# Reshaping a helical minibinder against a bacterial HEPN domain protein

An arginine on one of the target's helices stands out in this site, offering a binder both a charge to pair with and a long stalk to lean on. The target is a bacterial HEPN domain-containing protein, and the binder has 94 residues. All structures and binding effects here come from computation, so they are plausible estimates rather than measurements.

Target: MNNNLKELIHYRIEQAEESMRAAEILFENGSFRASVNRSYYAMFYMVLALLTIESKETSKHSGAISLFDKIFVKRGLFSVYLSRWLHYAFSKRMDADYNPIHSISLEETSEILNHAQEFIIKVKDYLQKNS

Starting binder: SSSSSSSSSSESYESQIRSLREKIRILKPLVVEAGEDARSARRAYRRAERRGRRRSARRARRDELEEAALAEEVKGLIRKLEARLEEVKRLAAQ

The two are predicted to dock like this:
């Protein structure tokens, strides 16, 4: 893998970690929908890092999630739970009613936050072993 | 001790200041990113509208409003953290 791809992978990991820290700050301050948004992006950026290893690129969120499922989950490289967590966070981000306080509890936000933290850990471990 | 906790708060003021500055540093780029995403969604809305693609236009409009709302919420939080930072700095100077 060439140095440009390794640099892009590191950049995506940094984006994920920054998103995770933002999600934590937003959660601490009661901004639950924004916290879920950043938790989703933390996982999404890790997916982009994985796709860089596989020389796959997409500008669409649903395309990236589908490729993650196809390449990594269906082939047994990651637990189906990582796919479920990514899809759930994506669906909560895409809620179309535009009421930022309407349906996301502290408990649900905390759960998604914890899922994103574990997702980052597991994907970083894979990236370190396969790069 | 058990009094006004001002002595305990005095030692923690430097830690609070560092923590608040770090949180503000982390959140500021998010405002920029959400603002850029809102503008991108607005351009997608205009393209879809010109092409008569009403479903795509509605989706792009929702994206624009969501990203703009995110930017405004994060800006509000940053203002609260900046106000708290100035208050902690004032207390630490006493």

That arginine, target R38, forms a salt bridge with binder E33 and supports binder L30. Also on the binder's first helix, K23, I26 and L27 gather around target I25. The second helix runs from target A96 and Y98 past A34 to S31 and N29. Substitutions are always in the binder, and each mutant is compared with the incumbent, the best design so far.

## L27Y + L81F

Predicted binding is sharply reduced. Binder L27 rests against target I25 and L26, while L81 has no stable contact. The mutant cannot be placed with confidence, so crowding by the aromatic rings is only a guess.

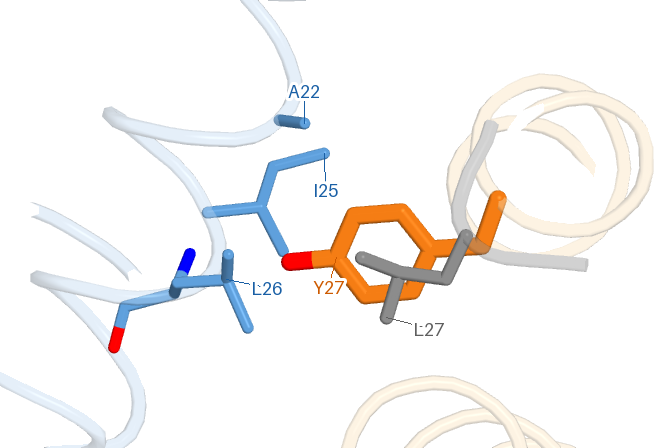
L27Y beside target A22, I25 and L26, with the old side chain gray, the new one orange and target residues blue, as in all close-ups. Dashes in these pictures mark polar contacts in a single prediction; the text counts only contacts that most of the models share.

## E11L + S12P + I26V

Predicted binding is essentially unchanged. Positions 11 and 12 stay off the interface, and valine meets target R21, A22 and I25 as isoleucine does, suggesting that the extra carbon is dispensable. The incumbent stays.

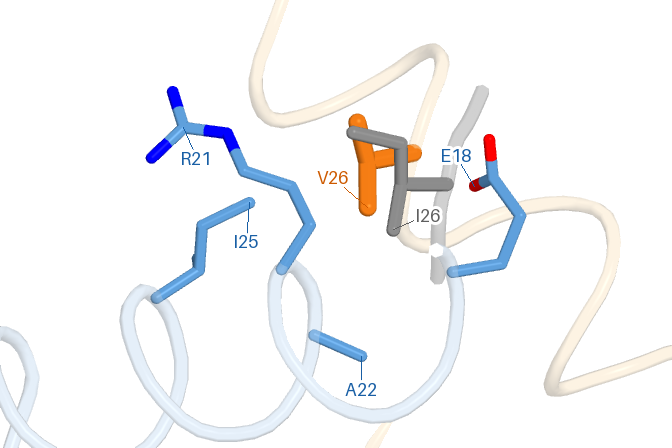
I26V with target E18, R21, A22 and I25.

## S3L + D37L + R62I

The modelled interaction gets stronger, and all three substitutions carry forward. Binder D37 only grazes target Y41, whereas leucine settles against it, plausibly a better partner for an aromatic ring. Position 62 trades contact with target A96 for a faint touch on M94, and position 3 remains unengaged. Individual contributions cannot be separated.

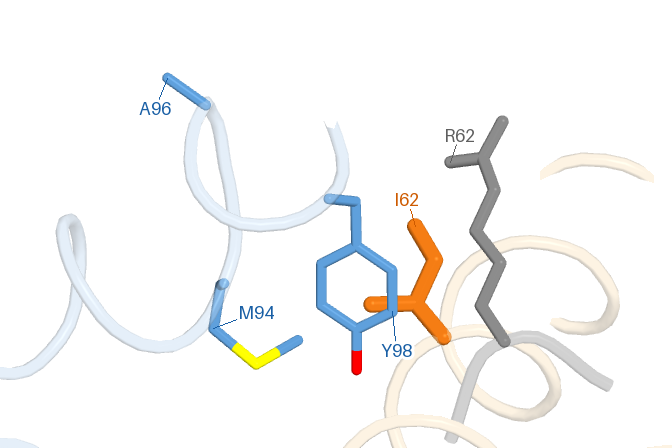
R62I with target M94, A96 and Y98.

## I26Q + I62Y + L70Y

This mutant comes out far behind in the prediction. Glutamine keeps target I25 but loses R21 and A22, and Y62 has no steady partner. Binder L70 lies against target A34 and N37; tyrosine keeps A34, reaches L26 and hydrogen-bonds to R38. The binder shifts, however, and its L30 leaves R38. The new hydrogen bond apparently cannot offset the disturbed packing.

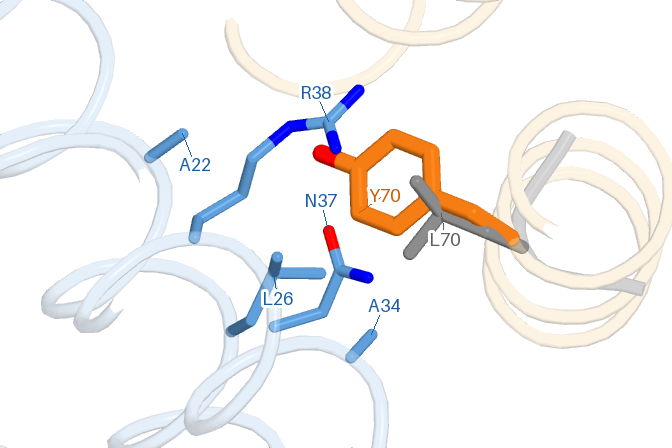
L70Y with target A22, L26, A34, N37 and R38.

## L27F + D63Q + L77R

These substitutions are predicted to impair binding. Phenylalanine adds target A22 to leucine's contacts, and R77 adds hydrogen bonds to target S31 and the N29 backbone. Meanwhile, Q63 gives up aspartate's salt bridge with target R93 and its packing on M94, and binder K23 parts from target E28. The losses may outweigh the gains, but no single cause is isolated.

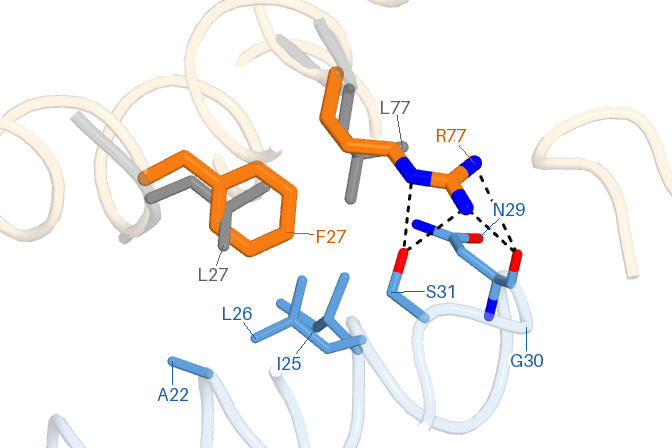
L27F and L77R with target A22, I25, L26, N29, G30 and S31.

## L37V + L65E

The modelled interaction gets weaker. Valine loses leucine's contact with target Y41, and glutamate loses a light touch on target Y98. Position 37 probably needs reach as well as hydrophobicity, although the new charge at 65 could also contribute.

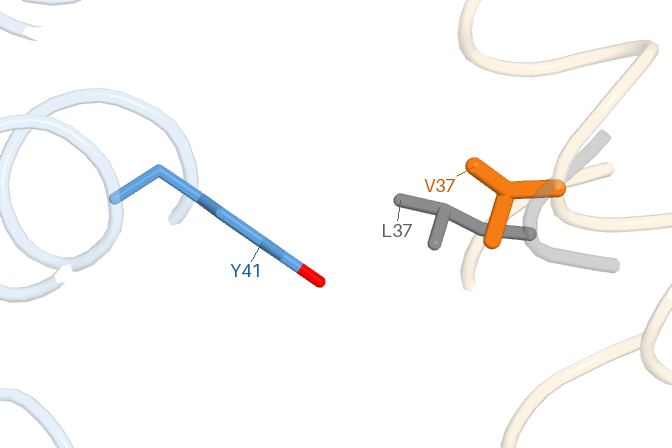
L37V with target Y41.

## S2T + I62V

Predicted binding is improved, making this the incumbent. Where isoleucine merely brushes target M94, valine nestles against both M94 and A96. Binder R59 and E66 gain hydrogen bonds to the M94 backbone, and R59 also lies along target R93. Position 2 makes no steady contact, so the likelier explanation is that valine lets the helix sit closer to this loop.

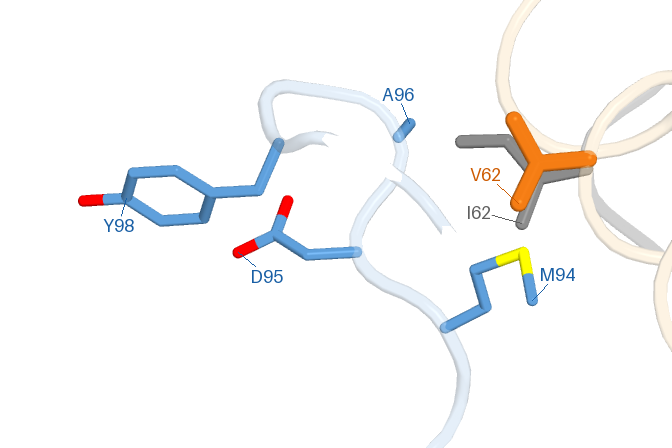
I62V with target M94, D95, A96 and Y98.

## I26V + L30V + E66G

The prediction is about level, and the incumbent holds. Both valines preserve their predecessors' contacts. Glycine gives up E66's salt bridge with target R33 and its hold on R93 and M94. Binder E67 now engages target Y41 and R93, which may compensate for this and for other lost salt bridges.

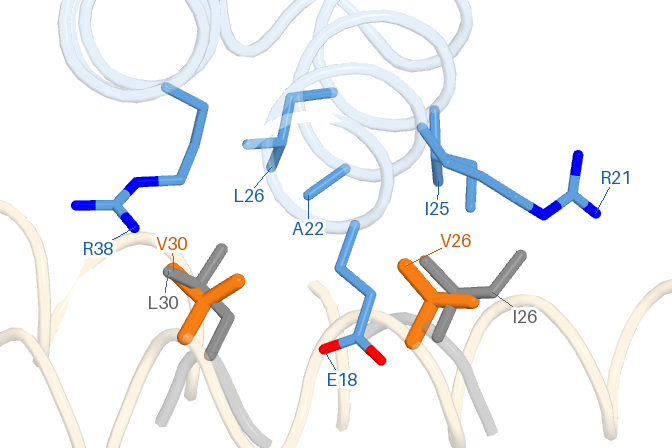
I26V and L30V with target E18, R21, A22, I25, L26 and R38.

## V62R

On its own, this substitution reduces predicted binding. Arginine only skims target D95 and A96, replacing valine's packing on M94 and A96. Binder R58 loses its salt bridge with target D97, and a new one between binder D63 and target R93 does not restore the balance. In these surroundings, the compact side chain seems to fit the loop better.

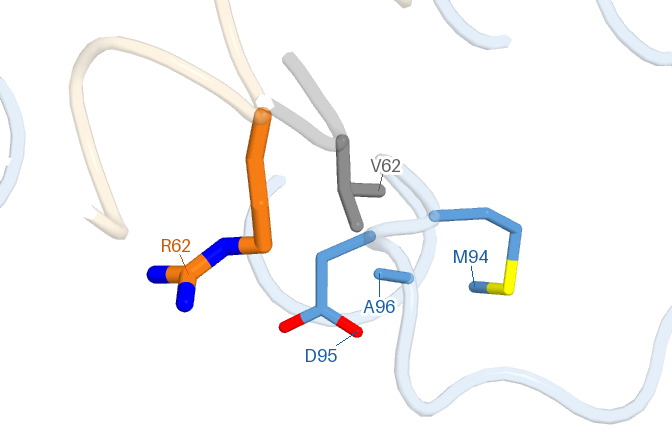
V62R with target M94, D95 and A96.

## L27F + L70G + V74A

The modelled interaction gets much weaker. F27 again reaches target A22, but glycine removes L70's packing on target A34 and N37, and alanine drops V74's slight contact with target L26. Glycine could both leave a gap and loosen the helix, though its effect is not separated from the others.

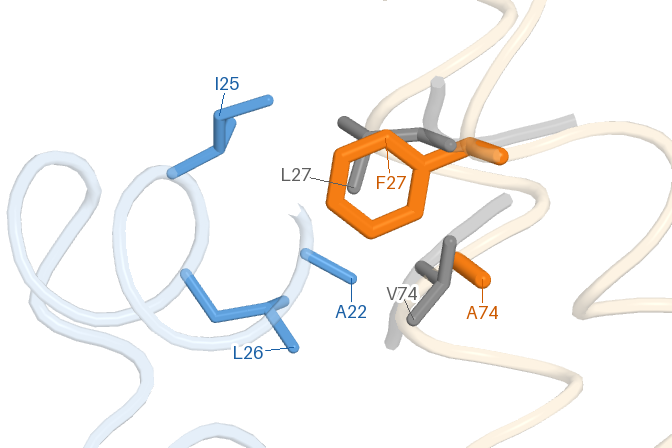
L27F and V74A with target A22, I25 and L26.

## S56E

Predicted binding is unchanged, so the substitution is not kept. Serine has no steady partner, and glutamate just approaches target K60. Opposite charges that meet so loosely seem to add little.

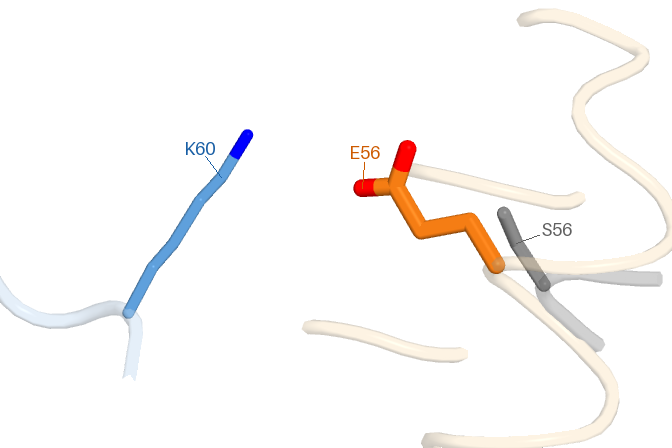
S56E with target K60.

## L30N + E66L + E73L

The mutant falls behind in the prediction. N30 stays on target R38, adding a hydrogen bond to it and a contact with A22. L66 retains only target R93, and L73 loses glutamate's hydrogen bond to target S31. Since an earlier mutant tolerates glycine at 66, suspicion leans toward the lost S31 bond or the polar residue at 30.

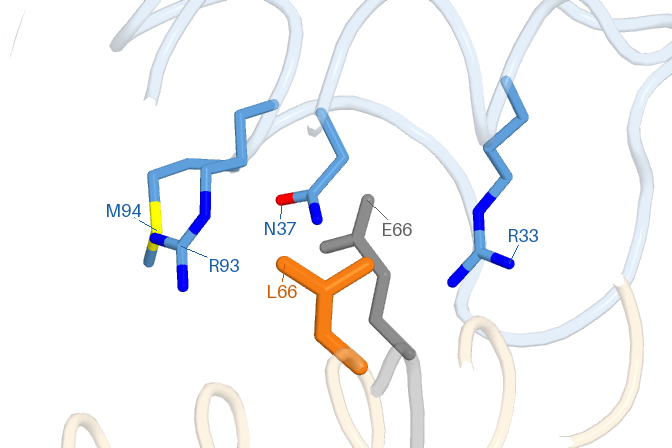
E66L with target R33, N37, R93 and M94.

## P29N

This substitution is predicted to improve binding and joins the incumbent. Proline has no steady contact and asparagine only grazes target E18, but binder R25 gains a salt bridge with E18, while binder E66 loses its bridge to target R33. Proline lacks the backbone NH that a helix needs, so replacing it may regularize the first helix and position R25 better.

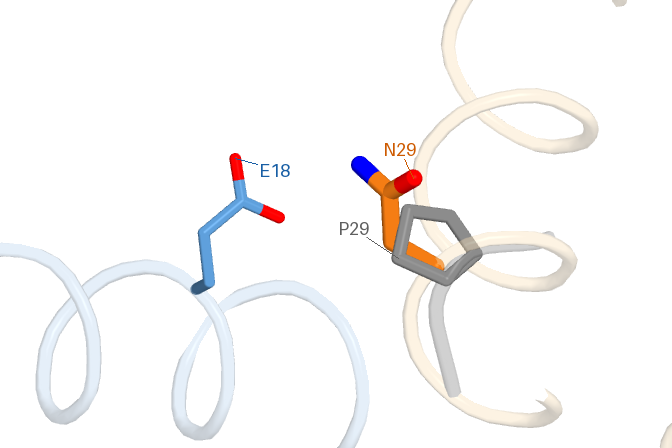
P29N with target E18.

## V62R + E67D

Predicted binding holds about steady, and neither substitution is retained. Arginine exchanges valine's packing for glancing contacts with target M94 and Y98. Position 67 goes from brushing target N37 and Y41 to brushing only Y41. The contacts do not explain why arginine is tolerated this time.

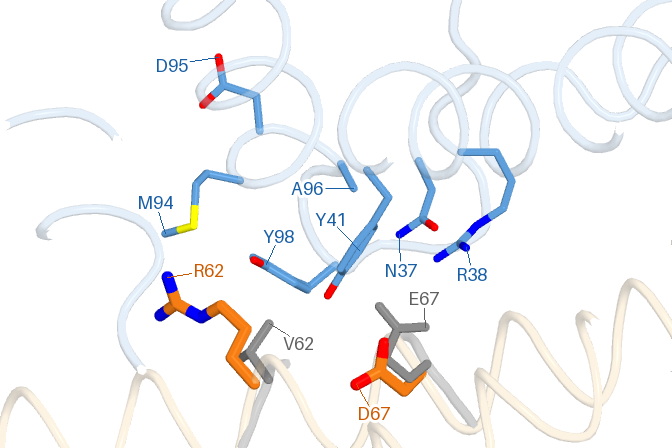
V62R and E67D with target N37, R38, Y41, M94, D95, A96 and Y98.

## I26V + A60D

The modelled interaction is much the same, leaving the incumbent in place. V26 again keeps target R21, A22 and I25, and position 60 stays out of contact. Binder D63 and E66 pair with target R93, perhaps offsetting contacts lost by binder R59 and V62.

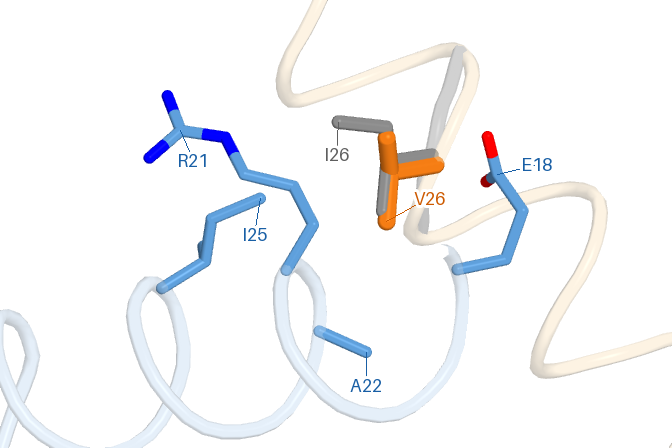
I26V with target E18, R21, A22 and I25.

## V62R + D63E

This pair ties with the incumbent in the prediction and is not carried forward. R62 leaves target M94 and A96 to form a salt bridge with D97, while E63 pairs with target R93, where D63 has no steady contact. Charge pairing may be standing in for valine's packing.

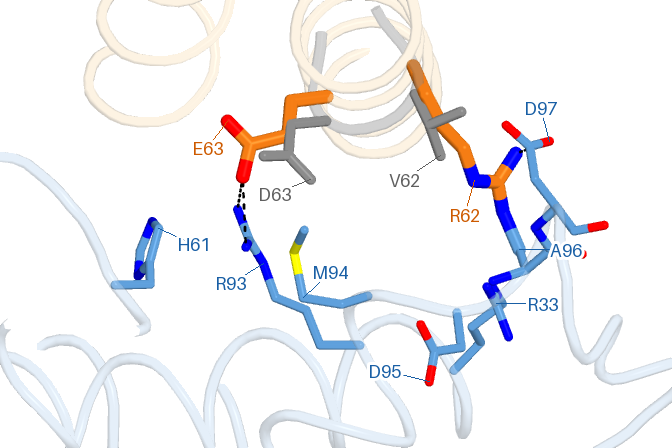
V62R and D63E with target R33, H61, R93, M94, D95, A96 and D97.

## The resulting binder

The best design is the start with S2T + S3L + P29N + D37L + R62V. Its predicted binding is greatly improved, and its interface is modelled with confidence.

Final binder: STLSSSSSSSESYESQIRSLREKIRILKNLVVEAGELARSARRAYRRAERRGRRRSARRARVDELEEAALAEEVKGLIRKLEARLEEVKRLAAQ

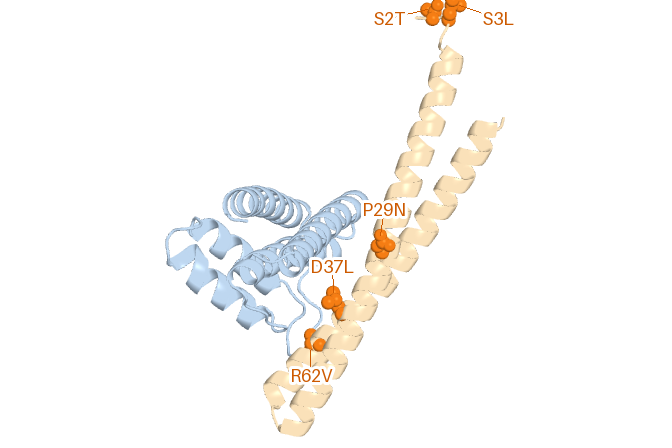
The final complex, with the target pale blue, the binder pale orange and side chains that differ from the start as orange spheres.

## What the predictions favor

On the binder's first helix, the predictions favor medium-sized aliphatic side chains: isoleucine or valine at 26 and leucine at 27 around target I25, leucine or valine at 30 against target R38, and leucine at 37 reaching target Y41. Binder K23, R25 and E33 border these, pairing with target E28, E18 and R38. Asparagine is preferred to proline at 29.

On the second helix, they favor leucine at 70 against target A34 and N37, and compact valine at 62 against target M94 and A96. Arginine at 62 at best breaks even. Binder L65 on target Y98, E73 on S31 and L77 on N29 are worth keeping, though each is only changed alongside other positions. The charge pairs around target R93 and D97 appear more negotiable.

The substitutions to be wary of are aromatics at 27, tyrosine or glycine at 70, and a shorter side chain at 37. All occur only in combinations predicted to bind more weakly, so the blame is shared. Extra hydrogen bonds do not by themselves ensure better predicted binding, especially when the surrounding packing is disturbed.